Q: The target is an HTH MerR-type domain-containing protein from Actinomycetota, possibly just one domain of it.

Its sequence: MVEVKVADGLTVGQVAEASGVAASAVRFYGQHGLISSVRTSGNQRRFGPDAACRVKVARVSQRIGLTVAEVAAVLAELPSDPTPADWGRVHDALVAEAEARIGDLRTQLQLLSSGELLCQL

The starting antibody Fv: VH: QVQLVQSGAEVKKPGASVKVSCKASGYTRGLGEIHWVRQAPGQGLEWMGYINPHLRLTKYNEKFKGKATMTSDTSASTAYMELSSLRSDDTAVYYCARGLGDESLYMGYWGQGTTVTVSS VL: DIVMTQSPSTLSASVGDRVTITCKASQSIEKDLAWYQQKPGKAPKLLISDATTLQSGVPSRFSGSGSGTEFTLTISSLQPDDFATYFCQQLEDFPYTFGQGTKLEIK

Folding the sequences together gives this model.
């Protein structure tokens, strides 16, 4: 369970700075519930201490080609207080996914290089 | 490049319903998040809600709950908005819009608009 | 709902003028604000995101500023193509409300 006090919570700007991800994407993740957030009495969004890491995972997932739904699934595998083992499992899953996509790309490259017409692949 | 193409203009009588379509094409991994915005003649813009079939989220502006129903067909890359129990004050242009990317709130891509005219 | 109030509602100006359009939010929206341009019979065009970020392909004479509750769109030297209606929109909280619009007319 994550309860973020105003004084202890990270702002959208702080999460963006720590993660290197645009503030607009951080807002999207918060608004759609992909990362946990609460609102202050002034209606400002605040994030828990692991938010920057979760956003980095989302960015890596996006960069290897995951859809927004797949990014949501990756983030959902992390519990509210992730242990090093939790992060390790996500790391291993992302590595396996990236390797699978590399294999798929090699297969498609071989098809493109086959001499066949594009319409017949 | 994302392109949104909406269905054509509709003329309806009060009490009828209408279903507006919004077909997305271009480089996307599916339909994406589609927002609906209305503009009555000579008036400003009103956000009606969004549908995100990939996240299984639908959000309505309270003003349009019960009036509008948003659905989608991801295999056809098409979003739909149905307006029920039409009244003359439902006469407006209805726009669909999509974010700049898969993770942006800002509506950078807009359909051409669908004019719905309700006349008695 | 967060109410977005634009001023002025109508603005008459000449080519070359510097114009400023103001948008006020009924509560803090931090920097979750967009500006749009709309010409008659056309869909809105996104000009500025995140209160200050100019969109690709938008002329540099457009700029946005502000945070919290008060925001401005500035056109530094008005061009004939700029006569249109301008809307702000907040994206901090549902529903994502628009301002009522500012019609920029040629004097």
């Amino acid at each position: 369970m994550v309860e973020v006090k105003v004084a202890d919570g990270l702002t959208v700007g702080q999460v963006a700075e720590a993660s290197g991800v645009a503030a607009s994407a951080v807002r999207f993740y918060g608004q759609h519930g992909l990362i946990s957030s609460v609102r202050t009495s002034g209606n400002q969004r605040r994030f828990g201490p692991d938010a920057a890491c979760r956003v980095k995972v989302a960015r890596v997932s996006q960069r290897i080609g995951l859809t927004v739904a797949e990014v949501a699934a990756v983030l959902a595998e992390l519990p509210s207080d992730p242990t090093p083992a939790d992060w390790g499992r996500v790391h291993d899953a992302l590595v396996a996914e990236a390797e699978a996509r590399i294999g798929d790309l090699r297969t498609q490259l071989q098809l493109l290089s086959s001499g066949e017409l594009l319409c017949q692949l | 490049q994302v392109q949104l193409v909406q269905s054509g203009a509709e003329v309806k009588k009060p009490g009828a319903s209408v279903k507006v379509s919004c077909k997305a094409s271009g480089y996307t991994r599916g339909l994406g998040e589609i927002h609906w915005v209305r503009q009555a003649p000579g008036q400003g813009l009103e956000w009606m809600g969004y549908i995100n079939p990939h996240l299984r989220l639908t959000k309505y502006n309270e003003k349009f709950k019960g009036k509008a129903t948003m659905t989608s067909d991801t295999s056809a890359s098409t979003a739909y908005m149905e307006l029920s129990s039409l009244r003359s004050d439902d006469t407006a242009v209805y726009y669909c819009a999509r974010g700049l990317g898969d993770e942006s709130l800002y509506m950078g891509y807009w359909g051409q608009g669908t004019t719905v005219t309700v006349s008695s | 709902d967060i109410v977005m109030t634009q001023s002025p509602s109508t603005l008459s100006a000449s080519v070359g003028d510097r114009v400023t359009i103001t948008c006020k939010a009924s509560q803090s929206i931090e920097k979750d604000l967009a500006w749009y341009q709309q010409k008659p019979g056309k869909a809105p065009k996104l000009l500025i995101s995140d209160a200050t970020t100019l969109q690709s392909g938008v002329p540099s004479r457009f700029s946005g500023s502000g945070s919290g509750t008060e925001f401005t769109l500035t056109i530094s030297s008005l061009q004939p193509d700029d006569f249109a209606t301008y809307f702000c929109q907040q994206l901090e909280d549902f529903p994502y409300t628009f301002g009522q619009g500012t019609k920029l007319e040629i004097k």

What is the site like?

A: It spans a helical surface bearing Ser24, Arg27, Phe28, Tyr29, Gln31 and His32, a patch around Val68, and strands carrying Arg39 and Asn43. All structures and binding effects here come from computation, not experiment. Numbering is sequential along each chain, and residues without a heavy-chain or light-chain label are the target's.

Q: With the start as the reference, what does heavy-chain E33D + light-chain Y96L do? The original residues hydrogen-bond to His32 and Gln31, respectively.

A: It is expected to reduce affinity greatly. No reliable pose emerges, so the reason is an inference: leucine cannot replace the tyrosine's hydrogen bond, and aspartate has less reach.

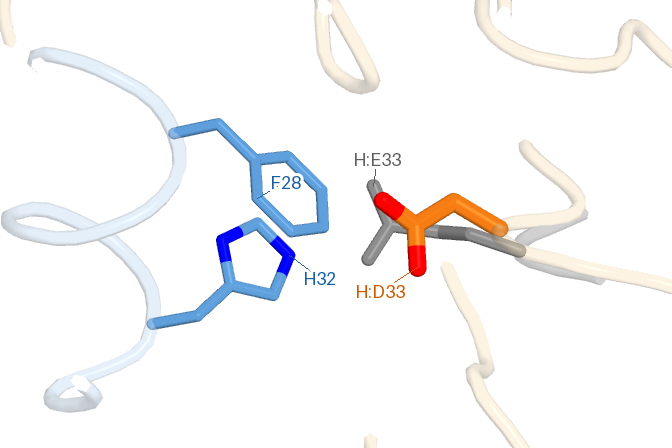
Heavy-chain E33D overlaid on the reference pose near Phe28 and His32, with the old side chain gray, the new orange and target residues blue. Dashes in these pictures mark polar contacts in a single prediction; a bond that most other predictions lack is treated as absent in the text.

Q: And light-chain D32Y+D50Q? Both aspartates form salt bridges with Arg27.

A: This is a far poorer predicted binder, with no dependable pose. Removing both charges while adding a bulky ring may suit Arg27 badly.

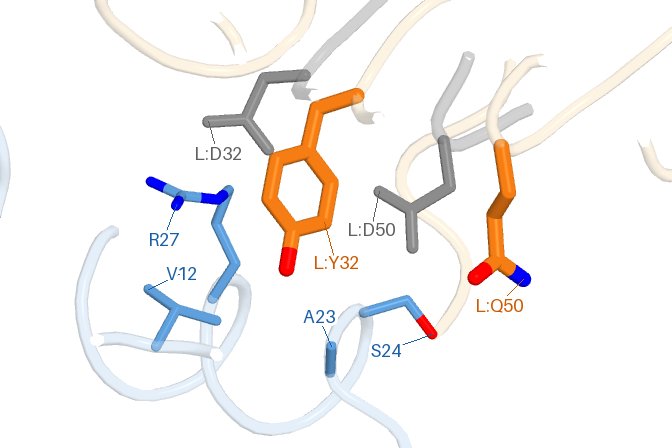
Light-chain D32Y+D50Q near Ala23, Ser24 and Arg27.

Q: What about heavy-chain L105I + light-chain L91I? The first leucine lies against Arg27, Phe28 and Gln31; the second's backbone bonds to Gln31.

A: Predicted affinity is essentially unchanged. Heavy-chain Ile105 meets Phe28 and His32, and the light-chain backbone bond survives, so these similar side chains seem interchangeable.

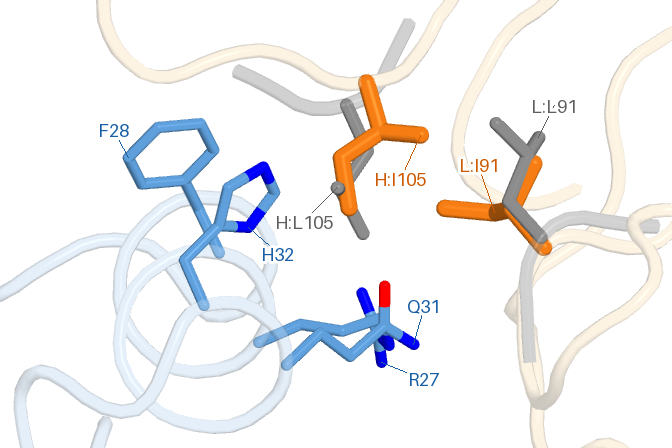
Heavy-chain L105I + light-chain L91I among Arg27, Phe28, Gln31 and His32.

Q: How about light-chain D50E+F94S, at an Arg27 salt bridge and a glancing Gln31 contact?

A: It is an equivalent predicted binder. The glutamate keeps the bridge and reaches Ser24, perhaps offsetting heavy-chain Leu105's lost contacts with Arg27 and Phe28.

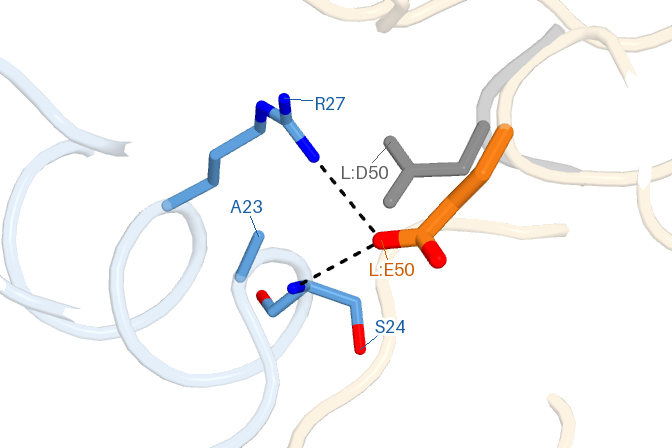
Light-chain D50E beside Ala23, Ser24 and Arg27.

Q: What of heavy-chain L57D+D102E + light-chain F94P? The leucine rests on His32, the aspartate grazes Phe28 and Val68, and the phenylalanine grazes Gln31.

A: This variant is expected to be a much stronger binder and becomes the reference. Heavy-chain Asp57 adds a hydrogen bond to His32, light-chain Pro94 sits against Gln31, and heavy-chain Tyr50 gains a bond to Gln31. Heavy-chain Glu102 stays peripheral. Better polar pairing may outweigh a few lost contacts, though no single substitution can be credited.

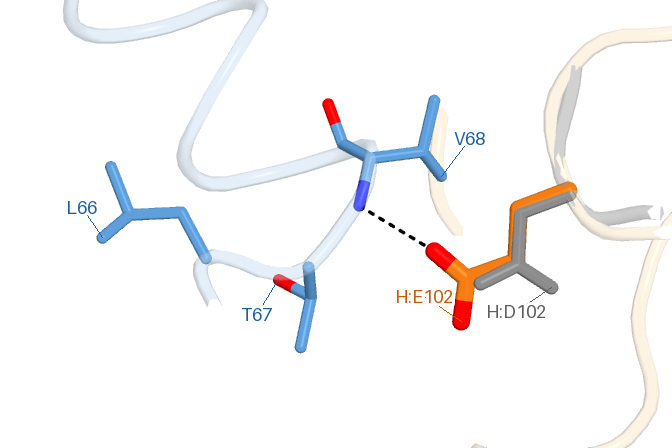
Heavy-chain D102E near Leu66, Thr67 and Val68.

Q: And heavy-chain E103N+L105V + light-chain E30F? In order, the old residues hydrogen-bond to Tyr29, touch Phe28 and Gln31, and pair with Arg27.

A: Expect much weaker binding. The pose is uncertain, but losing two acids and shortening the leucine could weaken several contacts together.

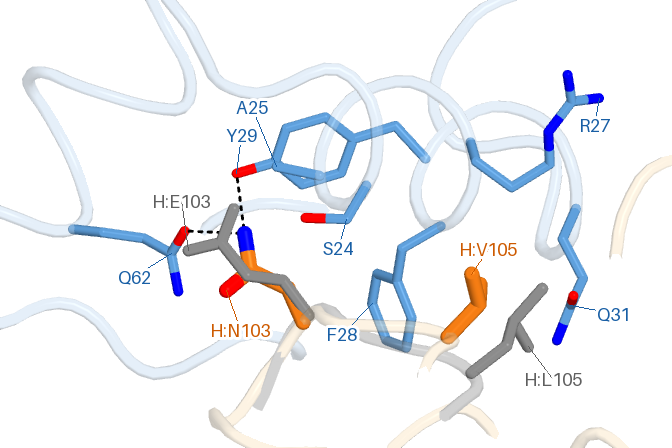
Heavy-chain E103N+L105V near Arg27, Phe28, Tyr29 and Gln31.

Q: What about heavy-chain E33D+D57L+E103F? The first two acids bond to His32, the third to Tyr29.

A: It is a far poorer predicted binder. Heavy-chain Asp33 still bonds to His32, but the leucine cannot, and the phenylalanine leaves Tyr29 for Gln62, Val68 and Val71. Extra nonpolar contact apparently cannot replace those hydrogen bonds.

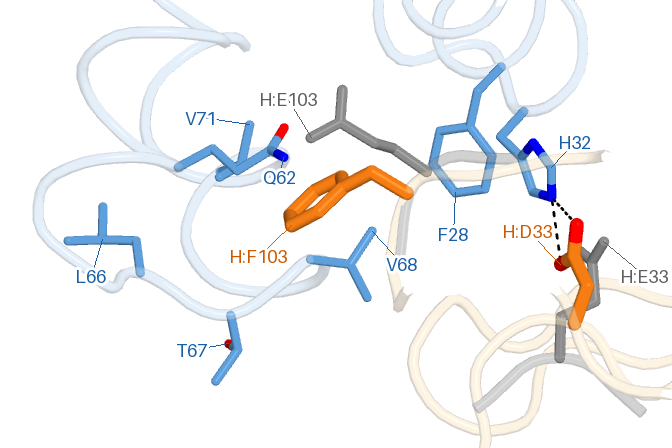
Heavy-chain E33D+E103F near Phe28, His32, Gln62 and Val68.

Q: How does heavy-chain Y50R+S104G + light-chain E92F fare? The tyrosine engages Gln31 and His32, the serine brushes Phe28, and the glutamate pairs with Arg39.

A: It is expected to reduce affinity. Heavy-chain Arg50 touches His32 without bonding to Gln31, the Arg39 bridge disappears, and heavy-chain Leu105 loses its packing. Any of these could contribute.

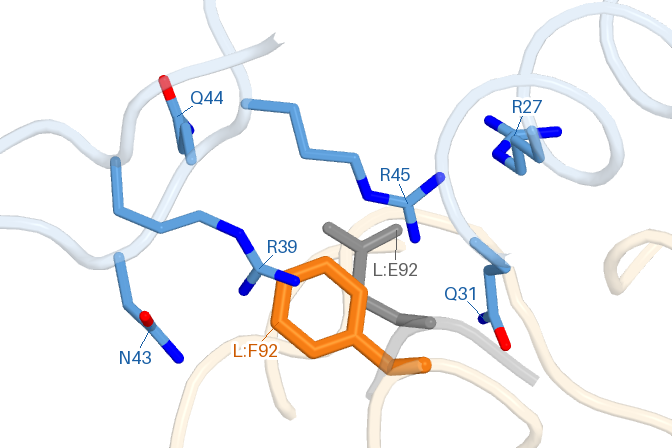
Light-chain E92F near Gln31, Arg39 and Arg45.

Q: And heavy-chain Y50Q+S104I, replacing that same tyrosine and serine?

A: Predicted affinity falls sharply. The glutamine bonds to Gln31 but leaves His32, and the isoleucine finds no lasting partner. The missing ring or added loop bulk may matter, though contacts hardly explain so large a drop.

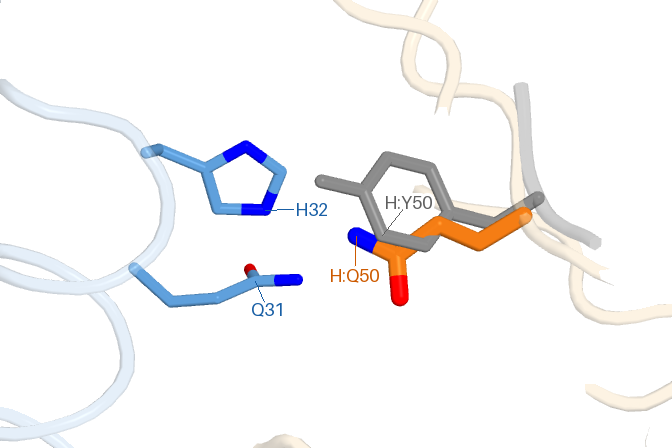
Heavy-chain Y50Q beside Gln31 and His32.

Q: What of heavy-chain D57L+E103F + light-chain D93N? These acids engage His32, Tyr29, and Arg39 with Asn43, respectively.

A: This is expected to be a much weaker binder, and it cannot be placed confidently. Two hydrogen bonds and a salt bridge are probably forfeited.

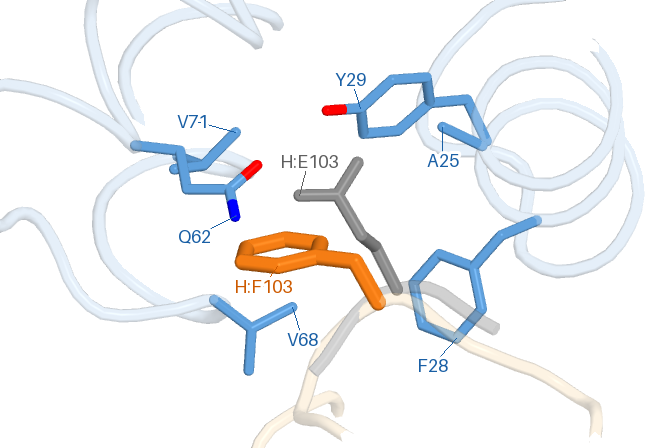
Heavy-chain E103F near Phe28, Tyr29 and Val68.

Q: What does light-chain K31D do alone? The lysine only skims Arg27.

A: Expected affinity holds steady. The aspartate bridges to Arg27 while light-chain Glu30 lets go, suggesting a simple exchange of partners.

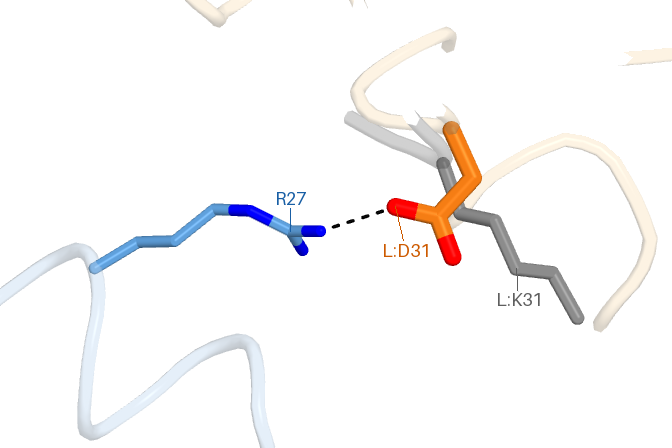
Light-chain K31D beside Arg27.

Q: And heavy-chain E33D+D57T + light-chain K31D, which also alters two His32 partners?

A: It is a far poorer predicted binder. Both His32 bonds persist and the new Arg27 bridge forms, though light-chain Asp93 loses Asn43. Since light-chain K31D alone is neutral, the heavy-chain pair is the likelier cause, for reasons the contacts leave unclear.

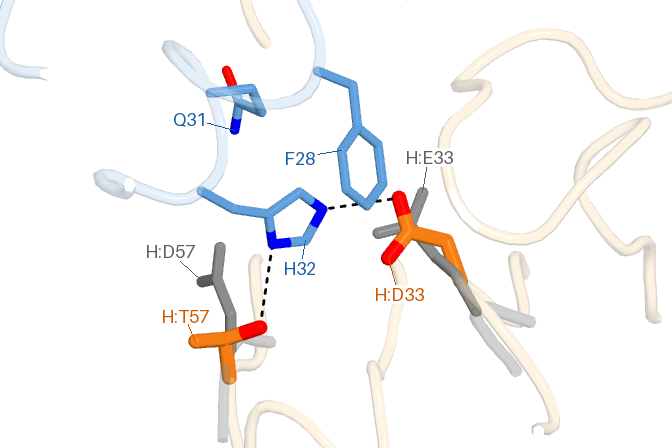
Heavy-chain E33D+D57T near Phe28, Gln31 and His32.

Q: How about light-chain D32A? That aspartate lies against Arg27 in a salt bridge.

A: It is expected to enhance affinity and joins the reference. Alanine still touches Arg27, and heavy-chain Leu105 regains contact there, although this bridge and light-chain Glu30's both go. Perhaps a small neutral residue costs less to bury where another acid already serves Arg27.

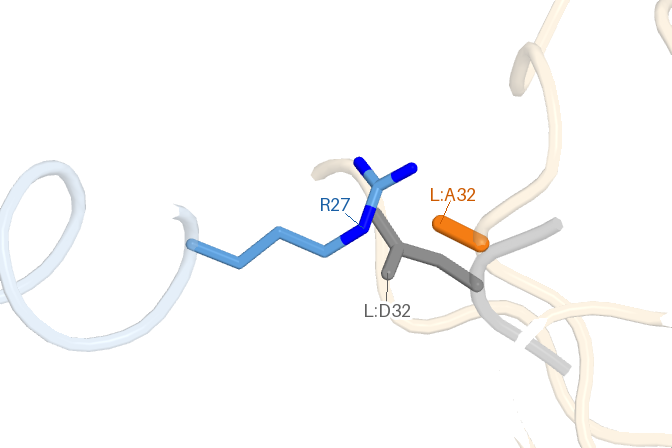
Light-chain D32A beside Arg27.

Q: What about heavy-chain H54D+Y106D? The histidine touches Val68 and the tyrosine Ser24.

A: This is a better predicted binder, and both substitutions are carried forward. The aspartates keep those contacts, while heavy-chain Glu103 reaches Val68 and heavy-chain Ser104 reaches Ser24. Smaller side chains may let the loops settle closer, or negative charge may suit this arginine-rich site.

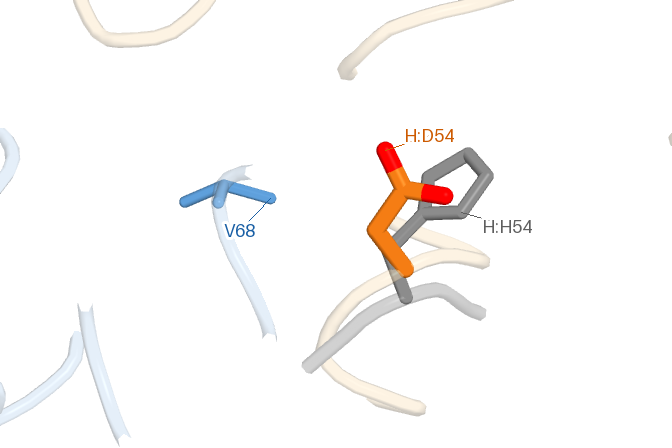
Heavy-chain H54D beside Val68.

Q: And heavy-chain D57E+L105M? The aspartate bonds to His32; the leucine touches Arg27 and Phe28 and shares a backbone bond with Ser24.

A: Predicted binding is about the same. Those interactions largely persist, probably because each substitution preserves the side chain's character.

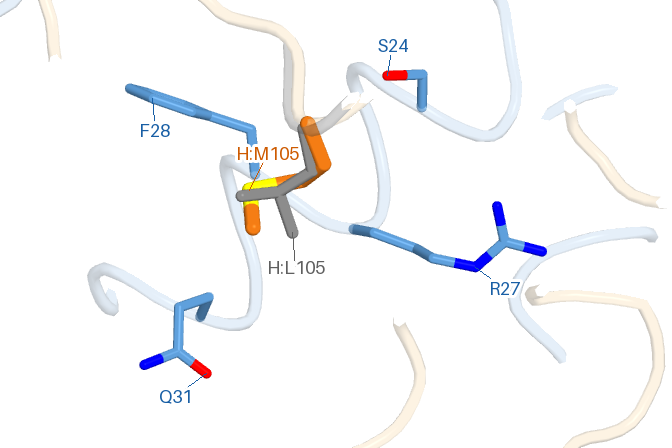
Heavy-chain L105M near Ser24, Arg27 and Phe28.

Q: What of light-chain K31D+A32G+Y96F? The lysine skims Arg27, the alanine rests on it, and the tyrosine bonds to Gln31.

A: No real change in affinity is expected. The aspartate takes over the Arg27 bridge from light-chain Asp50, while glycine and phenylalanine make only faint contact. The tyrosine's hydroxyl seems dispensable in this combination.

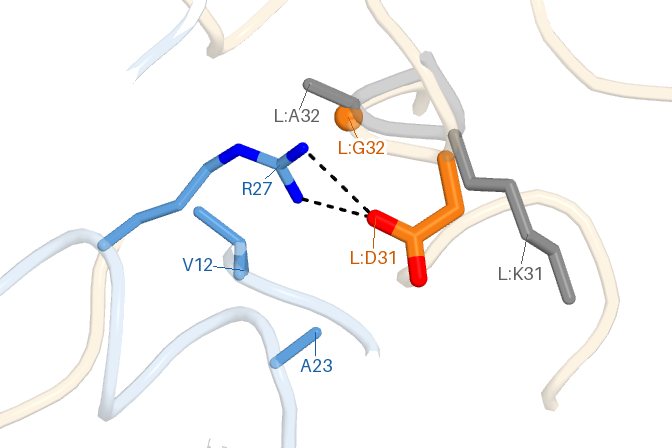
Light-chain K31D+A32G near Val12, Ala23 and Arg27.

Q: How does heavy-chain R29S+Y50T fare? The arginine bonds to the backbone of Gly65 and Leu66, and the tyrosine engages Gln31 and His32.

A: It is expected to be a weaker binder. Neither replacement keeps a stable contact, probably because both are too short.

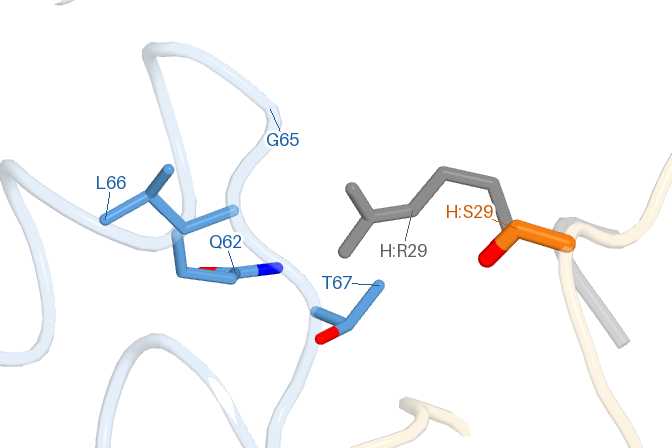
Heavy-chain R29S near Gly65 and Leu66.

Q: Which design is best overall?

A: The one carrying heavy-chain H54D+L57D+D102E+Y106D + light-chain D32A+F94P, a far better predicted binder than the start, with a confidently modelled interface.

Its sequence: VH: QVQLVQSGAEVKKPGASVKVSCKASGYTRGLGEIHWVRQAPGQGLEWMGYINPDLRDTKYNEKFKGKATMTSDTSASTAYMELSSLRSDDTAVYYCARGLGEESLDMGYWGQGTTVTVSS VL: DIVMTQSPSTLSASVGDRVTITCKASQSIEKALAWYQQKPGKAPKLLISDATTLQSGVPSRFSGSGSGTEFTLTISSLQPDDFATYFCQQLEDPPYTFGQGTKLEIK

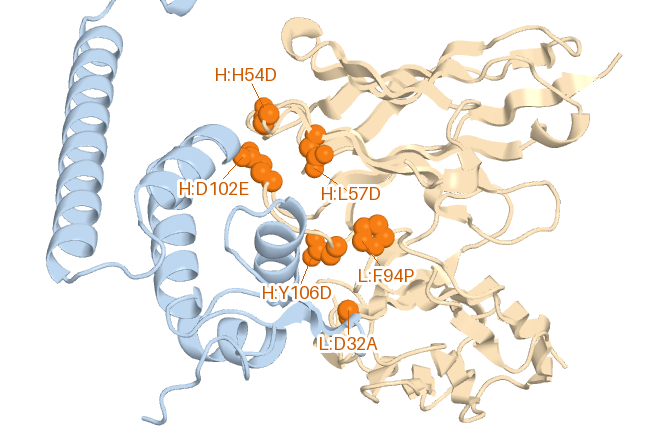
The final complex, with the target pale blue, the binder pale orange and side chains that differ from the start as orange spheres.

Q: What does this target want from a binder?

A: The predictions favor hydrogen bonding and packing around Gln31 and His32: glutamate at heavy-chain 33, tyrosine at heavy-chain 50 and either acid at heavy-chain 57. Around Phe28, the best model uses heavy-chain Leu55, heavy-chain Glu103 bonded to Tyr29, and a hydrophobic side chain at heavy-chain 105, where leucine, isoleucine and methionine all serve. At the edges, heavy-chain Arg29 reaches the target's backbone, and light-chain Glu92 and Asp93 pair with Arg39.

They also favor aspartates at heavy-chain 54 and 106 together, and alanine over aspartate at light-chain 32. Arg27 appears to want an acidic partner without rewarding additional ones.

The changes to avoid are shortening heavy-chain Glu33, replacing heavy-chain Tyr50, and trading the acids that meet His32, Tyr29 or Arg39 for hydrophobic residues. Those warnings come from combined substitutions, so each position's share of the predicted loss is uncertain.